# Tuning a minibinder against a Petrotogaceae thiamine diphosphokinase

The starting design was an 83-residue minibinder that laid its first strand alongside a strand of its target, thiamine diphosphokinase from Petrotogaceae (possibly a single domain of the enzyme). All structures and binding outcomes here were computed, not measured.

Target sequence: MNIPPNYLIGDLDSANPKDIQWAHENKTTIITYPREKDEIDTELALMYVKEKNEKDVVISCVFGNRIDQEIASIYLLAEYIELNPVILEENVKVGIVNKEKIEEAIPGETWSIIRIGEPVEGLTLEGFKYPLTNENINNFKSLGISNQAIQNQVKITVNKGKVIYIRWINLQW

Starting binder: GLNLSYRIILILIKKDPKKIYIVVVIKDEDTGEERPYPLPFSVDLDELSGKEGVPEKILEEVKISVYRFAKMYEAYVKQQKNN

Predicted complex (target, then binder):
């Protein structure tokens, strides 16, 4: 079972003494993260990965609770694009493109390509039912929503700006 | 008593998918304060249980989450290769 964002409904004051002791003992070993910050789960994960100098990361268990946290998570993929992050949940993969990416696909999959942040120049979508060629996007209208992969690879090219892709997947597992 | 809740965040490194970073976030429901507790790094769940002294209840939830994520990722990778 996927537990997104894995809010474990549990109260440590009703937990056994070992759980309480563990929480207290670990306070001193991880003071490097200020307790006053109000970061969402995705931001905590990205900060942790950056601190560890890791790249090409897959983050999970960060969707499924609150839509505002999910929207913020998508913007954070753009903020930390140097880490090449993706969010992978049971039914969806979300990634970021600021130049070009070739992605695996399965014909019939629903994909949405969405501008994030600055205006986009030269958006080209290949391998999709509704292709685009060198399209400029200066608004936040629904162009790119509910596209469909028709090949086993798709290519997304952006000459300027950034787009996210939201790929709906159907895993057998 | 304390009014705490916790969450588990999983981060997998694509080039070494056995390397799964685990962050437990503990929230004080009375104040809204959240504290991230990165667990000691481990690529082996048995090592995590044996050497690090993680409380059994939290460790069971971590093992379940890691196992499910690992299986999900294996299915994802396999699906991509079957294209």
């Amino acid at each position: 079972m996927n537990i997104p964002p894995n809010y474990l409904i549990g109260d440590l004051d009703s937990a056994n003494p070992k759980d309480i002791q563990w929480a207290h003992e670990n306070k001193t070993t991880i003071i490097t993260y200020p307790r006053e910050k109000d970061e969402i789960d995705t931001e905590l994960a990205l900060m942790y990965v950056k601190e560890k100098n890791e790249k090409d990361v897959v983050i999970s268990c960060v969707f499924g609770n609150r839509i505002d946290q999910e929207i913020a998570s998508i913007y954070l993929l753009a903020e930390y694009i140097e880490l090449n992050p993706v969010i992978l949940e049971e039914n969806v993969k979300v990634g970021i493109v600021n130049k070009e990416k070739i992605e695996e696909a399965i014909p019939g999959e629903t994909w949405s390509i969405i501008r994030i942040g600055e205006p986009v120049e030269g958006l080209t979508l290949e391998g999709f039912k509704y292709p685009l060629t060198n399209e400029n996007i200066n608004n936040f209208k629904s162009l790119g929503i509910s596209n469909q992969a028709i090949q086993n690879q798709v290519k997304i090219t952006v000459n300027k700006g950034k787009v996210i892709y939201i790929r709906w997947i159907n895993l057998q597992w | 008593g304390l009014n705490l809740s916790y969450r588990i965040i999983l981060i997998l490194i694509k080039k070494d998918p056995k390397k799964i970073y685990i962050v437990v976030v503990i929230k004080d429901e009375d104040t809204g304060e959240e504290r991230p507790y990165p667990l000691p790094f481990s690529v082996d769940l048995d090592e995590l249980s044996g050497k690090e002294g993680v409380p059994e209840k939290i460790l069971e939830e971590v093992k379940i989450s890691v196992y499910r994520f690992a299986k999900m990722y294996e299915a994802y990778v396999k699906q991509q290769k079957n294209n």

Binder Leu10, Leu12 and Lys14 made backbone hydrogen bonds with target Ser60, Val58 and Asp56, respectively. Binder Ile9 and Ile11 faced the target helix carrying Asp41, Ala45 and Val49. The binder's own helix covered a second patch, around target Leu88 and Trp173. Each step applied swaps to the current lead, the best binder so far.

## 1. Asn3 and Pro55

Tyrosine in place of Asn3 and valine in place of Pro55 ranked far worse than the starting design. Binder Asn3 had no lasting contact, while Pro55 had rested against target Asp19 and Trp22. The variant could not be placed reliably. Losing proline's rigidity may have loosened its loop, but the two swaps were not separated.

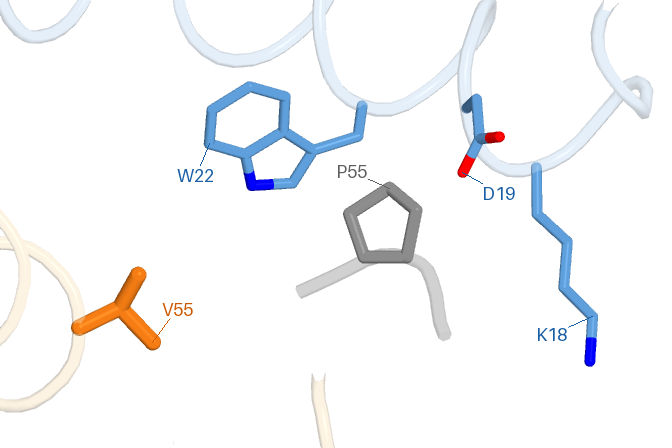
Valine in place of Pro55, overlaid on the earlier pose, with the old side chain gray, the new one orange, and target Lys18, Asp19 and Trp22 blue. Here and below, any dashes link polar atoms that lie close in one sampled model; some don't hold up in repeat predictions, and the text doesn't count them.

## 2. Ile8 and Met72

Lysine in place of Ile8 and valine in place of Met72 came out far ahead in the prediction. Binder Lys8 lay against target Cys61, which isoleucine had only grazed. The shorter Val72 kept methionine's contacts with target Glu90 and Trp173 but gave up Leu88 and Glu89.

The binder shifted, bringing its Ile9 against target Thr42 and Val62 and its Ile11 against target Leu46, while its Ile13 and Tyr37 lost contacts. Closer seating of the first strand may explain the gain, though neither swap could be credited alone. Both were carried forward in the current lead.

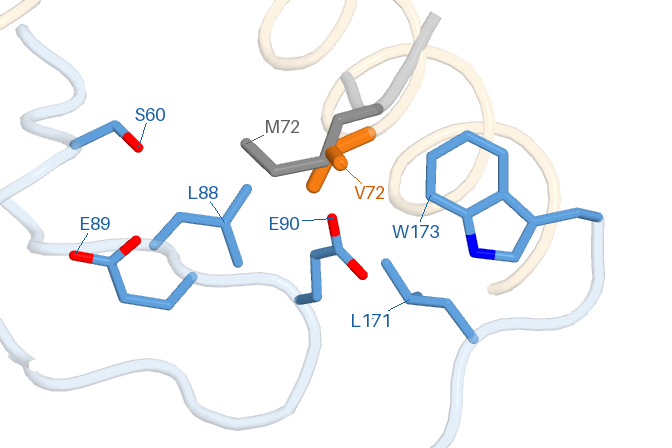
Valine in place of Met72, near target Leu88, Glu89, Glu90 and Trp173.

## 3. Ile9 and Ile11

Phenylalanine in place of Ile9 and methionine in place of Ile11 were predicted to be severely damaging. The two isoleucines had fitted between the target's helix and its Val57 to Val62 stretch, and no dependable arrangement emerged without them. A rigid aromatic ring may have been too bulky at position 9.

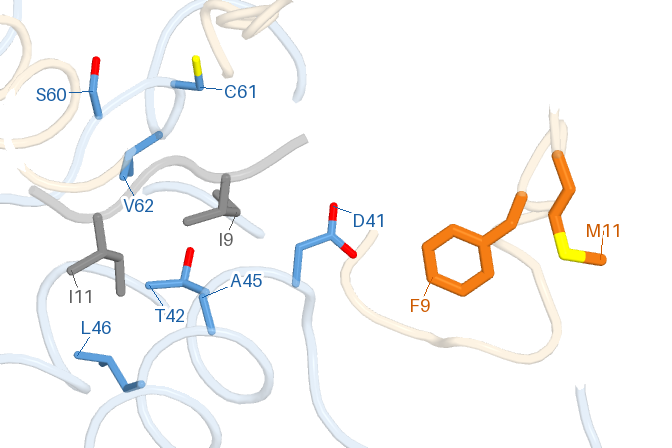
Phenylalanine in place of Ile9 and methionine in place of Ile11, overlaid on the earlier pose near target Thr42, Ala45, Leu46 and Val62.

## 4. Lys8 and Lys19

With arginine in place of Lys8 and alanine in place of Lys19, the design ranked much worse. Arginine still touched target Cys61, but alanine could not keep lysine's salt bridge to target Glu54. The binder moved and regained contacts with target Val57 and Leu88. Either the missing charge pair or the altered seating could have contributed to the drop.

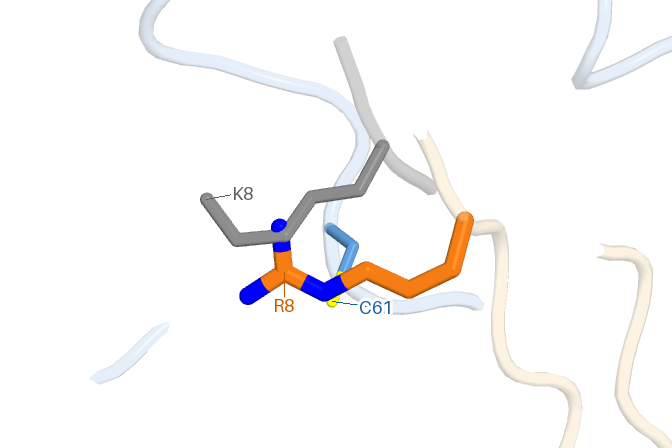
Arginine in place of Lys8, beside target Cys61.

## 5. Lys8, Ile11 and Lys14

Isoleucine in place of Lys8, arginine in place of Ile11 and glutamate in place of Lys14 were predicted to destabilize the complex greatly. The binder's position became uncertain. Its Ile11 had sat among target Ala45, Leu46, Val49, Val57 and Ile59, a hydrophobic pocket where burying a charge would probably be costly. Binder Glu14 may also have repelled target Asp56.

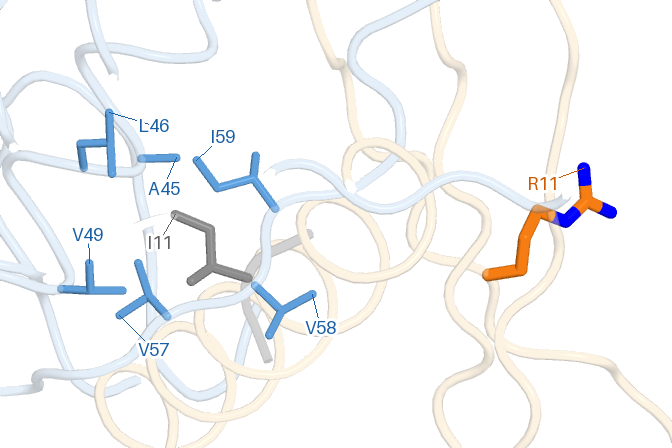
Arginine in place of Ile11, overlaid on the earlier pose among target Ala45, Leu46, Val49, Val57 and Ile59.

## 6. Leu10, Tyr76 and Gln80

Tyrosine in place of Leu10, phenylalanine in place of Tyr76 and threonine in place of Gln80 fell far behind in the prediction. No convincing complex was modelled. Binder Tyr76 had hydrogen-bonded to target Lys93 and Arg167, and binder Gln80 to the same arginine. Phenylalanine lacks the hydroxyl and threonine has less reach, so this network probably suffered. Binder Tyr10 may also have crowded target Cys61.

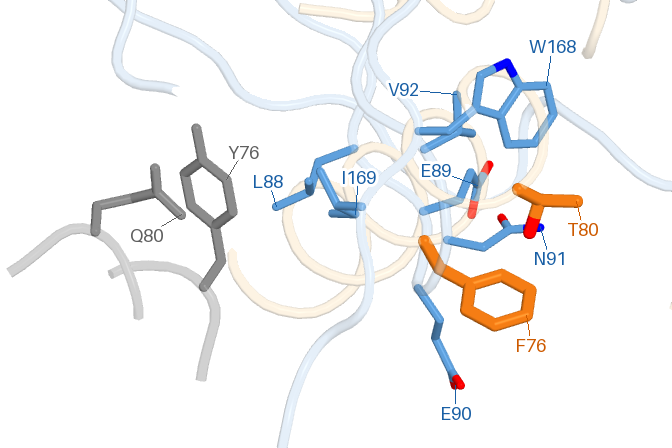
Phenylalanine in place of Tyr76 and threonine in place of Gln80, overlaid on the earlier pose near target Leu88, Glu90 and Ile169.

## 7. Ile11, Lys19 and Pro40

Valine in place of Ile11, arginine in place of Lys19 and isoleucine in place of Pro40 ranked far worse. The binder shifted, and these positions lost their respective contacts with the target's hydrophobic pocket, Glu54 and Tyr7. Valine may have been too short to anchor the strand, although it was not tested alone.

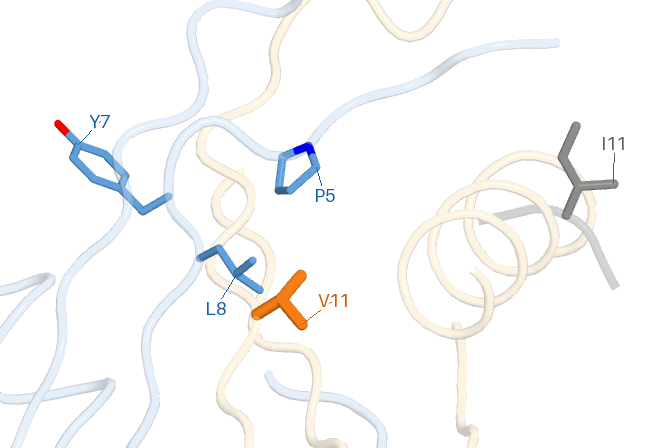
Valine in place of Ile11, with the old binder overlaid on the new pose near target Pro5, Tyr7 and Leu8.

## 8. Ile11, Leu12 and Tyr73

Proline in place of Ile11, histidine in place of Leu12 and proline in place of Tyr73 were predicted to be highly damaging. The model found no trustworthy placement. Binder Leu12 had paired with target Val58, while binder Tyr73 had only brushed the surface. Proline lacks an amide hydrogen and restricts the backbone, so it plausibly distorted both the pairing strand and the helix.

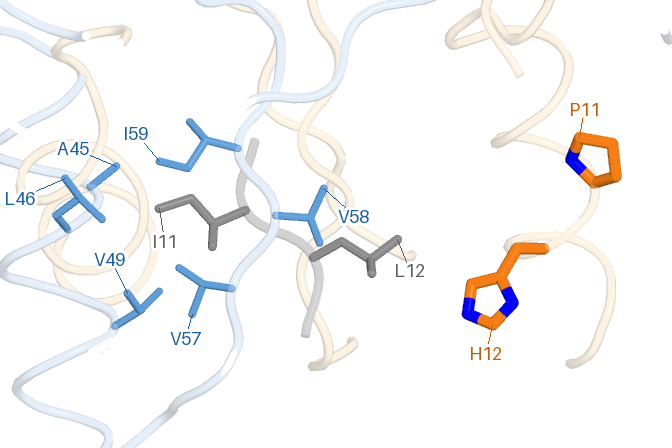
Proline in place of Ile11 and histidine in place of Leu12, overlaid on the earlier pose near target Val49, Val57, Val58 and Ile59.

## 9. Pro40 and Glu52

A design with aspartate in place of Pro40 and threonine in place of Glu52 came out far behind in the prediction. Binder position 40 lost its contact with target Tyr7, and position 52 had no steady partner before or after. As the binder moved, its Pro36 and Pro38 left target Leu44 and Tyr48. A charge at position 40 may have unsettled this largely nonpolar patch.

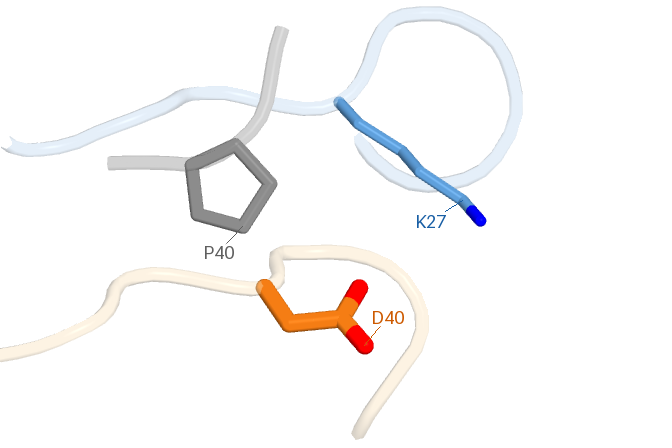
Aspartate in place of Pro40, with the old binder overlaid on the new pose near target Lys27.

## 10. Lys51 and Phe69

Tyrosine in place of both Lys51 and Phe69 ranked much worse. Binder Tyr51 found a contact with target Gly10. Binder Tyr69 kept target Ser60, traded Val58 for Cys61 and hydrogen-bonded to Glu89. Binder Leu12 also lost its packing against target Val58, so uncovering that valine may have cost more than the new contacts supplied.

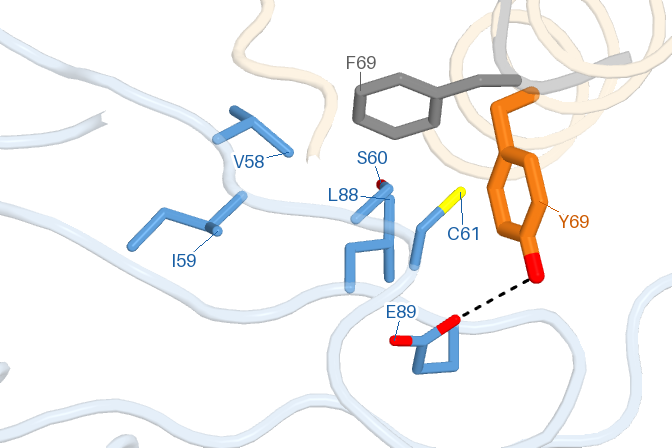
Tyrosine in place of Phe69, near target Val58, Ser60, Cys61 and Glu89.

## 11. Leu10, Leu12 and Arg68

Phenylalanine in place of Leu10, with alanine in place of both Leu12 and Arg68, was predicted to destabilize the complex sharply. The leucines had covered target Cys61 and Val58, while the arginine had formed a salt bridge with target Glu90 and leaned on Trp173. The alanines probably removed useful surface, but the modelled complex was too uncertain to show it.

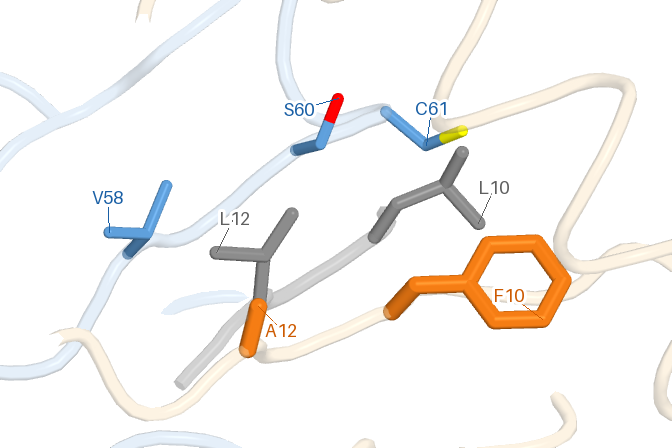
Phenylalanine in place of Leu10 and alanine in place of Leu12, with target Val58, Ser60 and Cys61.

## 12. Leu12 and Lys15

With isoleucine in place of Leu12 and tyrosine in place of Lys15, the binder ranked far worse. It had no well-defined position on the target. Tyrosine could not reproduce lysine's salt bridge to target Asp56, and isoleucine, which branches nearer the backbone than leucine, may have fitted poorly over target Val58.

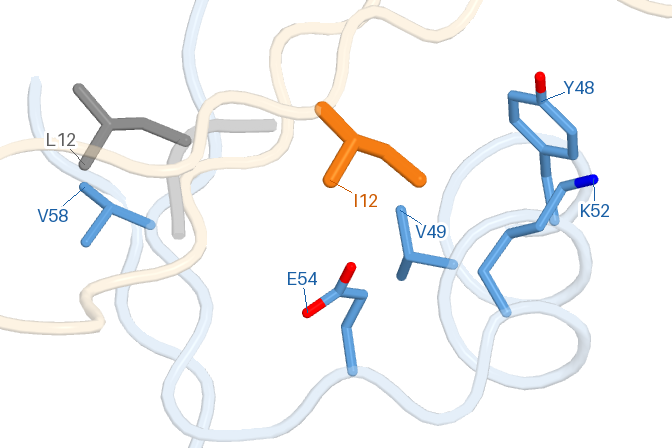
Isoleucine in place of Leu12, overlaid on the earlier pose near target Val49, Glu54 and Val58.

## 13. Lys19, Pro38 and Glu52

Arginine in place of Lys19, isoleucine in place of Pro38 and phenylalanine in place of Glu52 were predicted to be tolerated, ranking about level with the current lead. Despite a shift, binder Arg19 kept the salt bridge to target Glu54, and Ile38 stayed against target Tyr33 and Tyr48. Binder position 52 still had no partner. Preserving charge and nonpolar contact probably explained the tie, and the swaps were not kept.

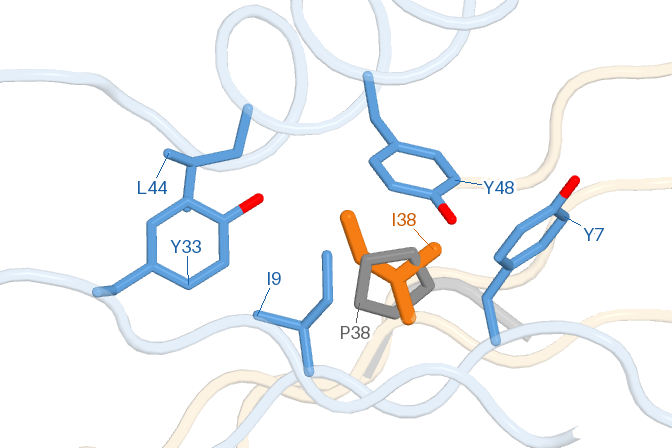
Isoleucine in place of Pro38, near target Tyr33, Leu44 and Tyr48.

## 14. Ile11, Ile13 and Pro40

Methionine in place of Ile11, threonine in place of Ile13 and leucine in place of Pro40 were predicted to be advantageous. Methionine occupied the pocket of target Ala45, Val49, Val57 and Ile59, though it no longer met Leu46. Threonine stayed against target Glu54, giving that acid a more polar neighbour. Leucine left target Tyr7 and only skimmed Tyr48.

The binder resettled, with its Val23 against target Leu44 and Tyr48, and its Lys15 took over from Lys19 in bridging to target Glu54. No single swap could be credited, and all three entered the current lead. Methionine's fit here suggested that phenylalanine had been the larger problem in step 3.

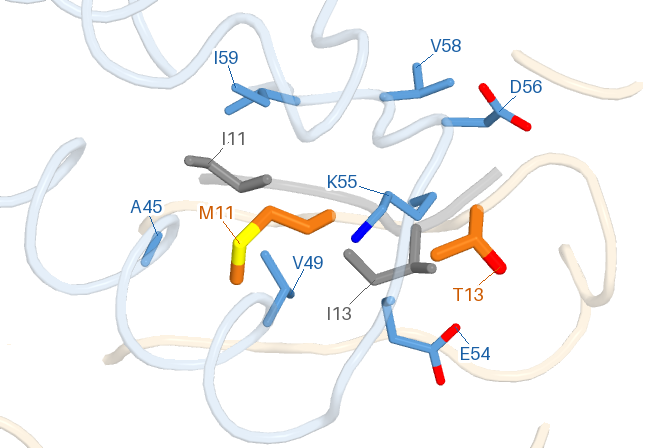
Methionine in place of Ile11 and threonine in place of Ile13, near target Ala45, Val49, Glu54 and Ile59.

## 15. Lys15 and Glu61

Serine in place of Lys15 and lysine in place of Glu61 left the prediction essentially unchanged. Serine gave up the salt bridge to target Glu54, and binder position 61 made no steady contact in either form. That bridge therefore seemed dispensable in this setting. The current lead stayed as it was.

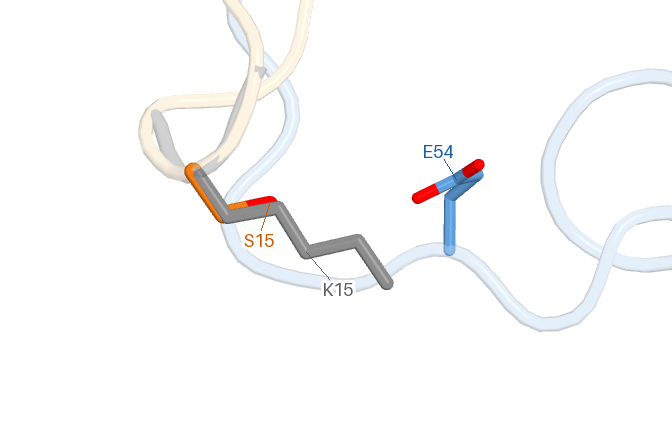
Serine in place of Lys15, near target Glu54.

## 16. Leu10, Leu12 and Arg35

Arginine in place of Leu10, proline in place of Leu12 and lysine in place of Arg35 came out far behind in the prediction. The binding geometry was left unresolved. Both leucines had paired with the target strand, while binder Arg35 had touched target Pro5. Proline cannot donate a backbone hydrogen bond, making disrupted pairing with target Val58 a likely contributor.

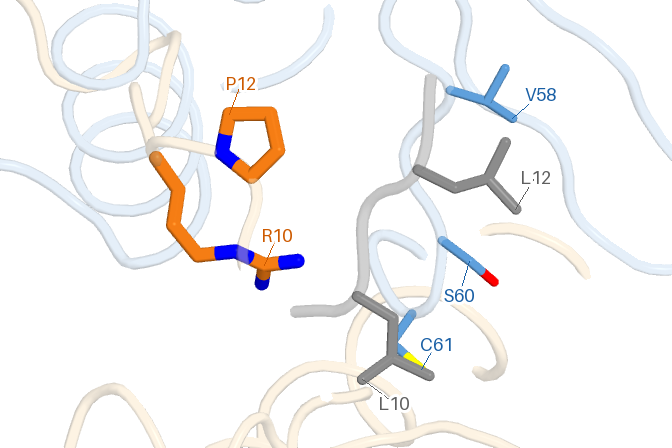
Arginine in place of Leu10 and proline in place of Leu12, overlaid on the earlier pose beside target Val58, Ser60 and Cys61.

## 17. Leu2, Leu39 and Gln80

Isoleucine in place of Leu2, lysine in place of Leu39 and histidine in place of Gln80 were predicted to be very damaging. Binder position 2 remained without a partner, and histidine preserved the hydrogen bond to target Arg167. Binder position 39 exchanged its backbone hydrogen bond to target Tyr48 for contact with Leu44. In the shifted complex, binder Ile9 slipped off target Ala45, and binder Tyr21 stopped packing against target Lys52 and Glu54. These losses may have outweighed the contacts gained elsewhere.

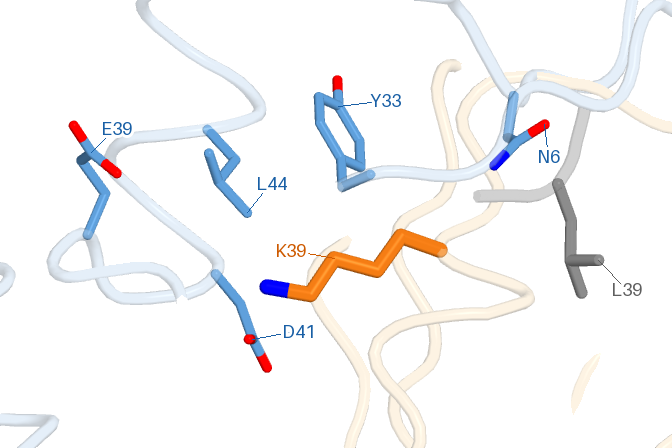
Lysine in place of Leu39, with the old binder overlaid on the new pose near target Tyr33, Asp41 and Leu44.

## The final design and what this target wants

The best design came from step 14 and ranked far better than the start. It combined Lys8 and Val72 with Met11, Thr13 and Leu40, and its interface was predicted with confidence.

Final binder: GLNLSYRKILMLTKKDPKKIYIVVVIKDEDTGEERPYPLLFSVDLDELSGKEGVPEKILEEVKISVYRFAKVYEAYVKQQKNN

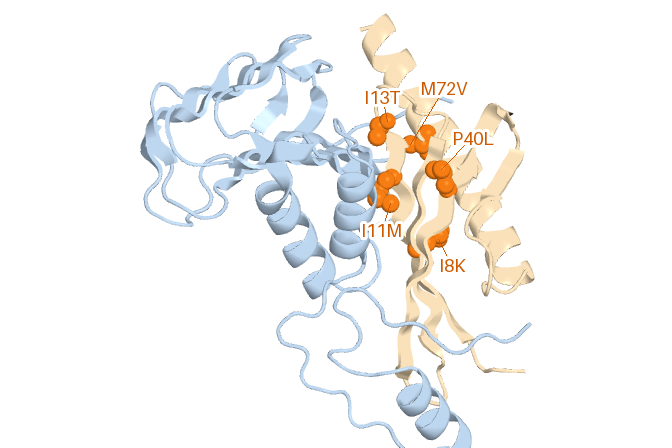
The whole final complex, with the target pale blue, the binder pale orange and side chains that differ from the start as orange spheres.

Since every step combined swaps, preferences at single positions remain inferences. The predictions favor a binder strand whose positions 10, 12 and 14 pair with target Ser60, Val58 and Asp56, with leucine retained at 10 and 12. They favor isoleucine at binder position 9 and methionine or isoleucine at 11, filling the hydrophobic space beside the target's helix. Binder Tyr21, Val23 and a nonpolar residue at 38 cover target Tyr48.

On the binder's helix, the favored pattern is Phe69 over target Val58, Arg68 and a compact Val72 against target Glu90 and Trp173, and hydrogen-bonding side chains at 76 and 80 that reach target Arg167. Val72 was favored together with Lys8, which rests on target Cys61. The salt bridges from binder positions 15 and 19 to target Glu54 appear more negotiable.

The predictions disfavor designs with proline in the pairing strand, aromatic bulk at binder position 9 or 10, a charged or undersized residue at 11, or new charges at 39 or 40. Above all, they favor keeping the strand paired and the hydrophobic surfaces on both sides of it covered.